# Redesigning a nanobody against YmgD

The target is the YmgD protein from Rhodobacterales, or possibly one domain of it: MLRYFSKYVVATACLFTLGGIAQADEAMDKIITTAQPFMHHSCGSVIASYGDDEAQVAEIVRLMAMVSLYNRQIDILAELPEEQDRDGLKDEFIEELEDACDDDPGMLLAGAVDLAVKETMEAFD

The starting binder is a nanobody, numbered sequentially along its chain: QVQLQESGGGLVQAGGSLRLSCAVSGITISEYFMYWYRQAPGKQRELVAIIPSSNTADYADSAKGRFTISRDNTKNTVYLQMDNLKPEDTAVYYCNASDTFNQYWGQGTQVTVSS

In silico complex, binder last:
């Protein structure tokens, strides 16, 4: 699971042309480490465990989405540099995630998040 | 309009302490991952500290044990307490607020540590 994502993290760092590649690697390592305790959850089990704390569920999803974007080598600010062009990304992402989790509450949440990232970014392509 | 405004930098002698503040408007920091970065002349920007919305802080190796990030959600403000400062801590320090789809930067505050 995280070993698979770590493989892409190394490759992504080598491909960046921006001067912040080393800093991005260290920050992403902290995000991956913070995400690790939650990576075993399904869509259903995260709600069963943390459903009374909406802020914590939202944080878990944000962590997984940041890992997904990094592994997919998606730089949202480079692809959509104007803030108004990013309008609706969050709403589309939430819709895609809810659809994936409603279709299969037993799927891993990280997988549902990754699918939602993919579909959201394709919609704003 | 989102604004991140750093303050509290200055000149301090080695071994001294500073407390940086990042006052935030236009967003609610409890919904964001808050970061401190720094950039020394001629070097790339580097992570110093991160505090997620859960308030479990983490630090770059260079800062661990000397620096403390914290947040006050009621004041919409993030802090960096810097103790036992060294000349190599000299840099412009930047506050950052990030979520999945947006990222906001402050303008930075200069920290200079003299020998």
């Amino acid at each position: 699971m995280l070993r698979y994502f770590s493989k892409y993290v190394v490759a992504t760092a080598c491909l960046f042309t921006l001067g912040g590649i080393a800093q991005a690697d260290e920050a992403m390592d902290k995000i991956i480490t913070t995400a690790q305790p939650f990576m075993h959850h399904s869509c259903g089990s995260v709600i069963a465990s943390y459903g009374d704390d909406e802020a914590q569920v939202a944080e878990i999803v944000r962590l997984m989405a940041m890992v997904s974007l990094y592994n997919r080598q998606i730089d949202i600010l480079a692809e959509l540099p104007e803030e108004q062009d990013r309008d609706g990304l969050k709403d589309e992402f939430i819709e895609e995630l809810e659809d994936a989790c409603d279709d299969d509450p037993g799927m891993l949440l990280a997988g549902a998040v990754d699918l939602a990232v993919k579909e959201t970014m394709e919609a704003f392509d | 309009q989102v604004q991140l405004q750093e303050s509290g930098g200055g000149l301090v002698q080695a071994g001294g302490s500073l407390r940086l503040s990042c006052a935030v408007s236009g967003i609610t920091i409890s919904e964001y991952f808050m970061y401190w970065y720094r950039q020394a002349p001629g070097k790339q920007r580097e992570l110093v500290a991160i505090i997620p919305s859960s308030n479990t802080a983490d630090y770059a190796d260079s800062a661990k044990g000397r620096f403390t990030i914290s947040r006050d959600n009621t004041k919409n403000t993030v802090y960096l307490q810097m103790d036992n400062l060294k000349p190599e801590d000299t840099a412009v320090y930047y506050c950052n607020a990030s979520d999945t789809f947006n990222q906001y930067w402050g303008q930075g505050t200069q920290v200079t540590v003299s020998s």

The site is helical. Target residues A27, I31, L63, A65, M66, I76, L89 and F93 offer nonpolar surface among the charges of E26, K30, E59, R62, R86 and K90. At the start, the binder's CDR1 lies by R62 and M66, CDR2 spans K30 and E59, and CDR3 sets F101 against I76, L89, K90 and F93.

All structures and outcomes here are computed predictions, with no laboratory measurement behind them. Each candidate carries one or more swaps and is compared with the parent sequence, the best design up to that point.

Candidate 1. The S53L variant's predicted engagement with the target fades sharply. In the parent sequence, S53 of CDR2 hydrogen-bonds to target E59, whereas the variant cannot be placed reliably on the target. Leucine lacks a hydroxyl and probably puts too much nonpolar bulk beside the carboxylate. S53 stays.

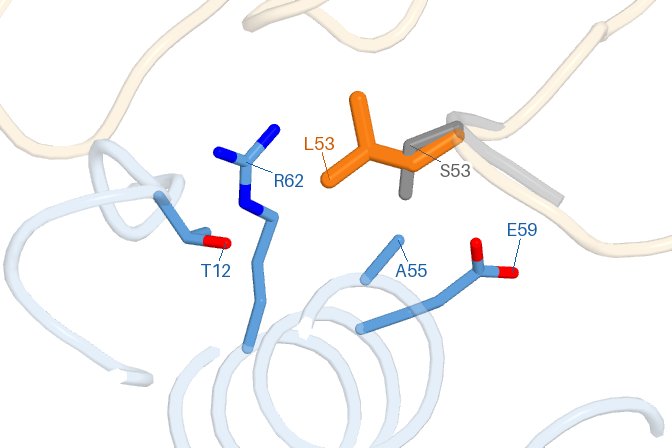
S53L near target E59 and R62, with the old side chain gray, the new one orange and target residues blue. Throughout, dashed lines are the polar contacts of just the one model drawn; some don't hold up in repeat predictions, and the text doesn't count them.

Candidate 2. P52I: a better binder, by prediction. This CDR2 proline only grazes target E59, while isoleucine packs against target T34. The pose shifts, bringing binder I50 onto target I31 and taking binder F33 off E59. A longer nonpolar side chain seems to reach surface that proline leaves uncovered. The variant becomes the parent sequence.

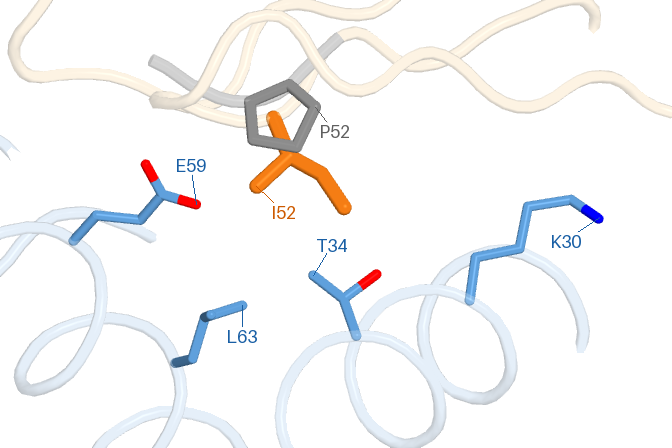
P52I with target K30, T34, E59 and L63.

Candidate 3. The effect of F33L+S98R+F101V on predicted binding is strongly negative. No dependable complex emerges. In the parent sequence, F33 of CDR1 rests on target T12, I31, R62 and L63, S98 of CDR3 touches T12, and F101 occupies its largely nonpolar patch. Shrinking both aromatic side chains may leave gaps, but the arginine could also be responsible. All three swaps are dropped.

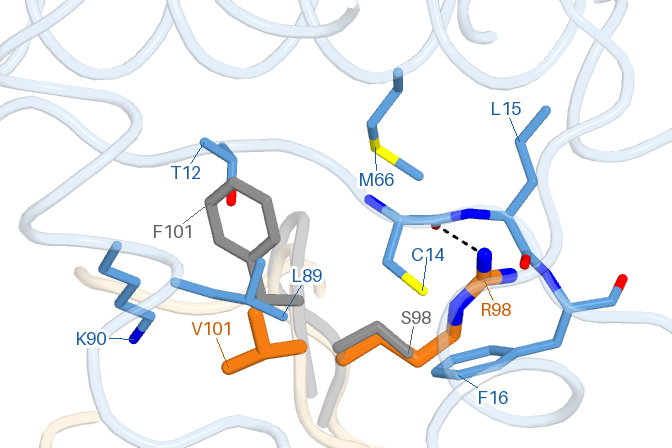
F101V and S98R with target T12, M66, L89 and K90.

Candidate 4. With S53Q, predicted binding worsens. Glutamine keeps the serine's packing against target E59 and adds a hydrogen bond to target R62, but the pose moves. The longer side chain may be accommodated at the expense of the overall fit, so an extra hydrogen bond need not be a gain. Serine is retained.

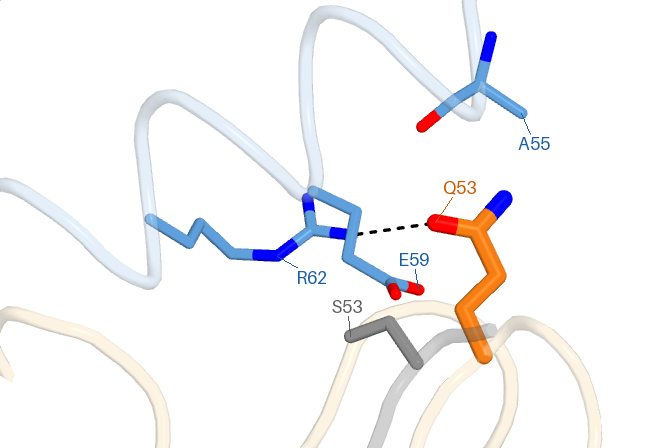
S53Q with target A55, E59 and R62.

Candidate 5. If the binder undergoes Y32R+I50L+F101Y, its complex with the target is expected to form far less readily. The variant has no trustworthy pose. Beforehand, Y32 of CDR1 makes no lasting contact, I50 of CDR2 packs against target K30 and I31, and F101 lies against target I76, L89, K90 and F93. A hydroxyl may be unwelcome in that patch, and leucine branches differently from isoleucine, but no single swap can be blamed. None is kept.

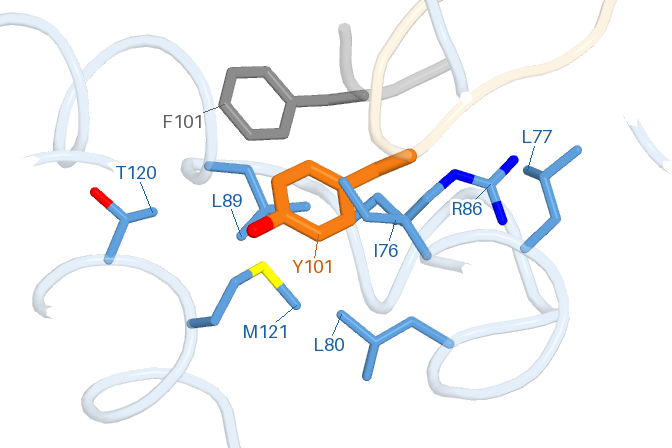
F101Y, laid onto the parent sequence's pose, with target I76, L77, R86 and L89.

Candidate 6. The D99T variant's modelled engagement with the target weakens. D99 of CDR3 forms a salt bridge with target K90 and a backbone hydrogen bond with target A13. Threonine has neither and merely brushes target R62 and M66. Losing the charge pair is a plausible cost in this pose, and D99 remains.

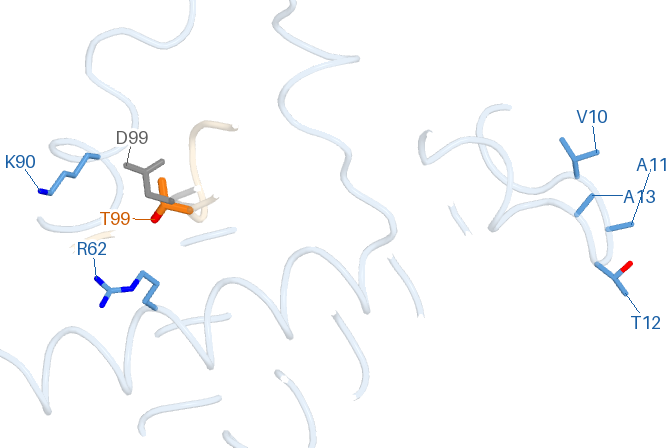
D99T with target A13, R62 and K90.

Candidate 7. T100I: a stronger predicted binder. This CDR3 threonine touches target V10 and hydrogen-bonds to the backbone of target A11 and T12. In a shifted pose, isoleucine packs against helical target residues R62 and A65 instead. Alanine and the hydrocarbon stem of arginine both suit a nonpolar partner, which apparently outweighs the lost bonds. The swap is carried forward.

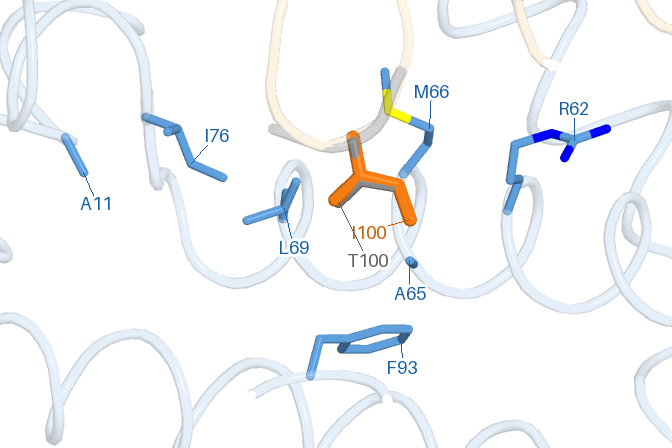
T100I with target A11, R62, A65 and F93.

Candidate 8. The effect of I52P on computed binding is negative. Isoleucine now covers target K30 and T34, while the restored proline hardly reaches target E59. As the pose shifts, binder S53 bonds to target R62 and F101 meets target I76, without making up the loss. The reversal supports the value of I52, which stays.

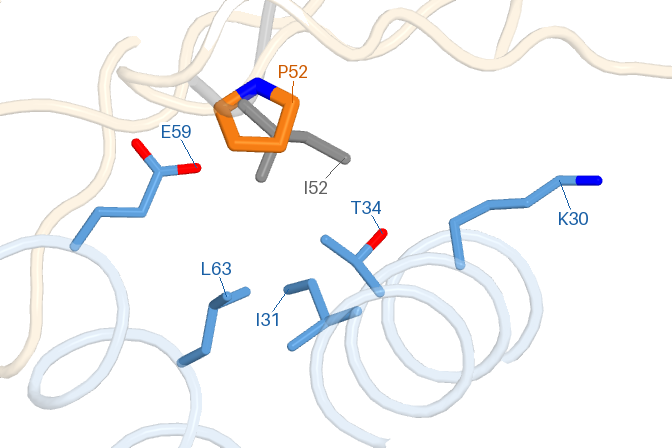
I52P with target K30, T34 and E59.

Candidate 9. Under S30A+Y59E+Y104T, predicted binding holds about level. Binder position 30 in CDR1 skims target R62 either way. Binder position 59 in CDR2 keeps its hydrogen bond to target K30, which is made through the backbone. In CDR3, Y104T gives up a bond to target E83. Elsewhere, binder D61 gains a backbone bond to target E26, and F101 gains target I76 but loses its bond to R86. These changes may be minor or may cancel. The parent sequence stands.

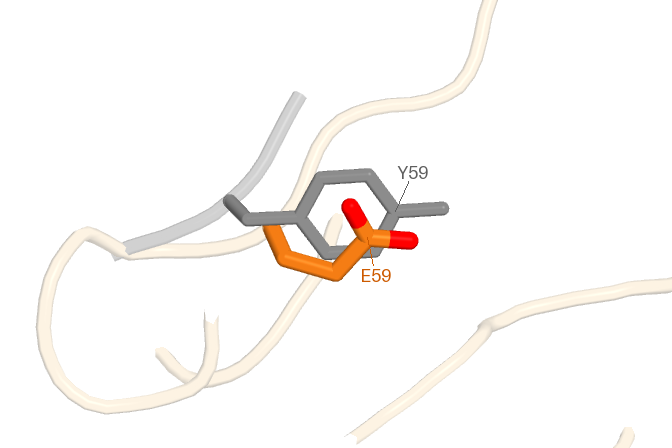
Y59E, with no target residue close enough to be drawn.

Candidate 10. If the binder undergoes D58N, the modelled complex forms less readily. D58 of CDR2 both packs against target K30 and forms a salt bridge with it. Asparagine, similar in size but neutral, keeps only the packing, and binder I52 slips from K30 toward target E59. The comparison points to the negative charge as the useful feature. D58 is retained.

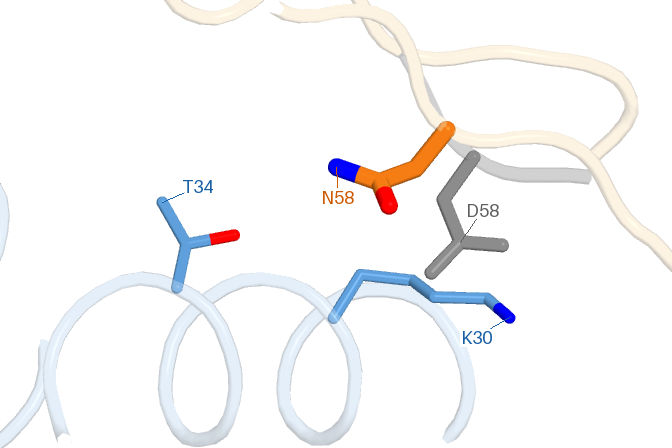
D58N with target K30 and T34.

Candidate 11. The S98E variant's engagement with the target likely intensifies. The CDR3 serine has no persistent contact in the current parent sequence. Glutamate reaches target M66, and binder F101 regains target I76. No salt bridge appears, so the gain may come from the side chain's reach and its effect on the loop. E98 joins the parent sequence.

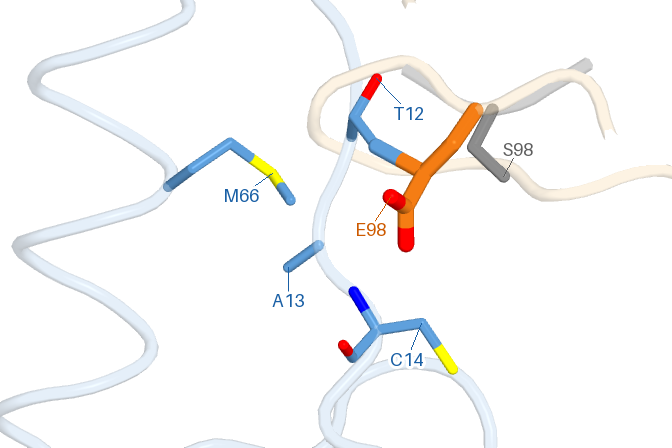
S98E with target T12, A13, C14 and M66.

Candidate 12. D58Q+D99L+Y104K: a much worse binder, by prediction. Q58 trades the salt bridge with target K30 for a hydrogen bond to target T34. L99 packs on target M66, which aspartate only grazes, and K104 loses the bond to target E83. The pose shifts, and although binder I50 gains target A27, I100 leaves target R62, A65 and F93. The lost charge pair and displaced I100 are likely contributors, though the swaps cannot be separated. The set is discarded.

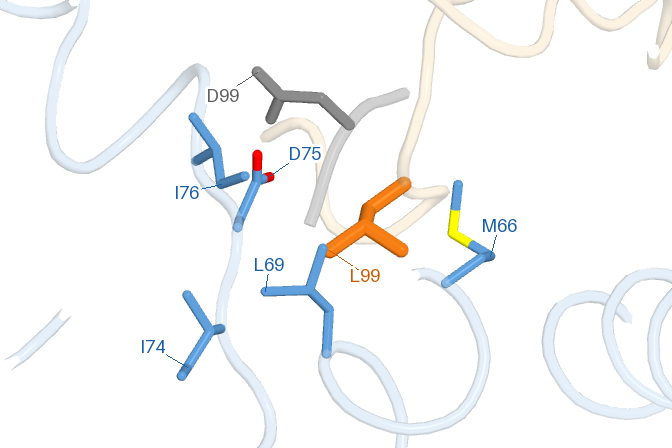
D99L, with the old binder laid onto the new pose, near target M66, L69 and I76.

Candidate 13. The effect of E98Y on predicted binding is negative. Tyrosine touches target M66 just as glutamate does, so that contact alone cannot explain glutamate's advantage. Binder I100 gains target L69 but loses R62, and binder Y35 leaves target A27. The bulky ring may unsettle neighbouring contacts, even though a like-charge approach between binder K64 and target K30 disappears. E98 stays.

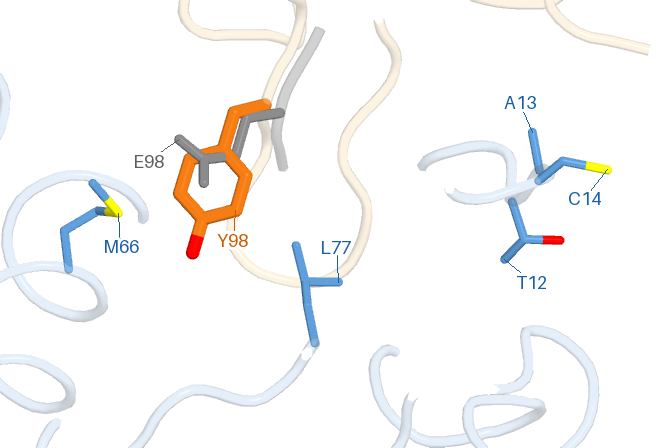
E98Y with target C14, M66 and L77.

Candidate 14. With S54I, computed binding is essentially unchanged. This CDR2 serine bonds to target E59 through both backbone and side chain. Isoleucine keeps the backbone bond and packs on target A55, while binder L47 replaces I50 against target K30. The hydroxyl appears dispensable, or else the new packing offsets its loss. The swap is not adopted.

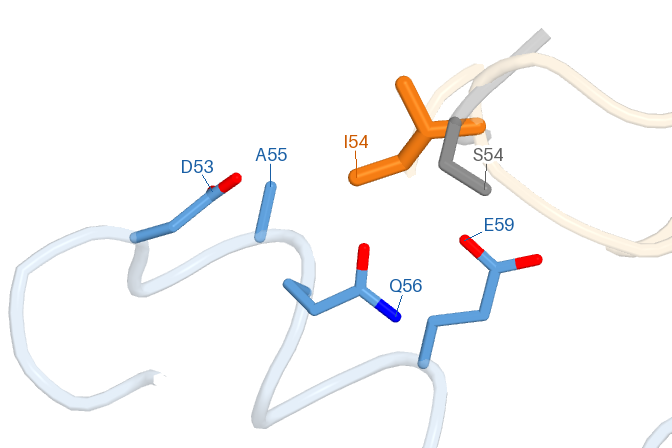
S54I with target A55, Q56 and E59.

Candidate 15. If the binder undergoes S53T+S54N+Y59Q, its complex is predicted to form more readily. T53 packs against target E59 in place of serine's hydrogen bonds to E59 and R62. N54 and Q59 preserve the backbone bonds to target E59 and K30, respectively. Binder T56 gains target T34, D61 bonds to target E26, L47 takes over from I50 on K30, and binder K64 no longer crowds that lysine. CDR2 seems better seated, although this candidate alone credits no individual swap. All three are carried forward.

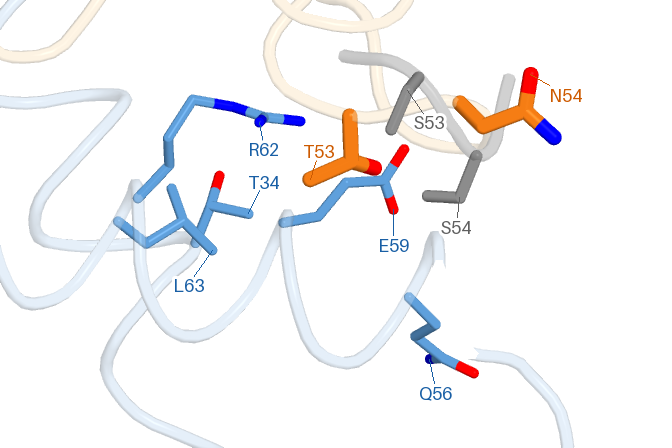
S53T and S54N with target T34, Q56, E59 and R62.

Candidate 16. The I52T+T53H+I100W variant's predicted engagement with the target falls steeply. No credible pose remains. The swaps alter the packing of I52 on target K30 and T34, T53 on target E59, and I100 on target R62, A65 and F93. Threonine offers less nonpolar surface, and either new ring could crowd its site, but their shares of the loss are unknown. The parent sequence stands.

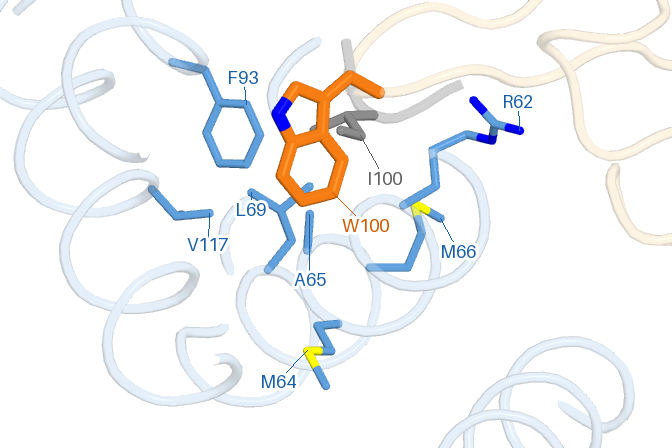
I100W, laid onto the parent sequence's pose, with target R62, A65, M66 and F93.

Candidate 17. T53S: a weaker predicted binder. Threonine packs against target E59, whereas serine scarcely touches it. This swap isolates one part of candidate 15 and suggests that threonine's methyl group supplies useful contact without the length of leucine or glutamine. T53 is kept.

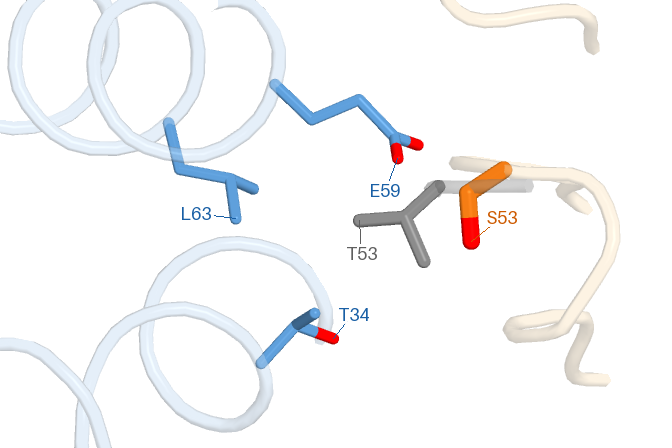
T53S with target T34, E59 and L63.

The best design overall is candidate 15, which carries P52I+S53T+S54N+Y59Q+S98E+T100I relative to the start. Its interface is modelled with confidence, and its predicted binding is far better than that of the starting binder.

The final sequence is: QVQLQESGGGLVQAGGSLRLSCAVSGITISEYFMYWYRQAPGKQRELVAIIITNNTADQADSAKGRFTISRDNTKNTVYLQMDNLKPEDTAVYYCNAEDIFNQYWGQGTQVTVSS

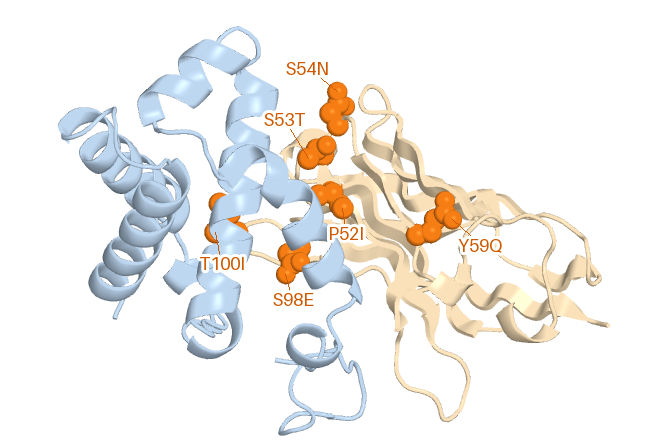
The final complex, with the target pale blue, the binder pale orange and side chains that differ from the start as orange spheres.

Against this target, the predictions favor branched nonpolar side chains at two binder positions: I52 on target K30 and T34, and I100 on target R62, A65 and F93. They also favor a negative charge at binder position 58 opposite K30, a compact threonine at 53 against target E59, and glutamate at 98 beside target M66. Binder F33 and F101 cover the nonpolar patches and are best preserved, although they are changed only in combination with other swaps. Binder positions 54 and 59 bond through the backbone and appear more tolerant. The predictions disfavor proline at 52, long side chains at 53, a neutral residue at 58, tyrosine at 98 and, at least in the earlier pose, threonine in place of D99.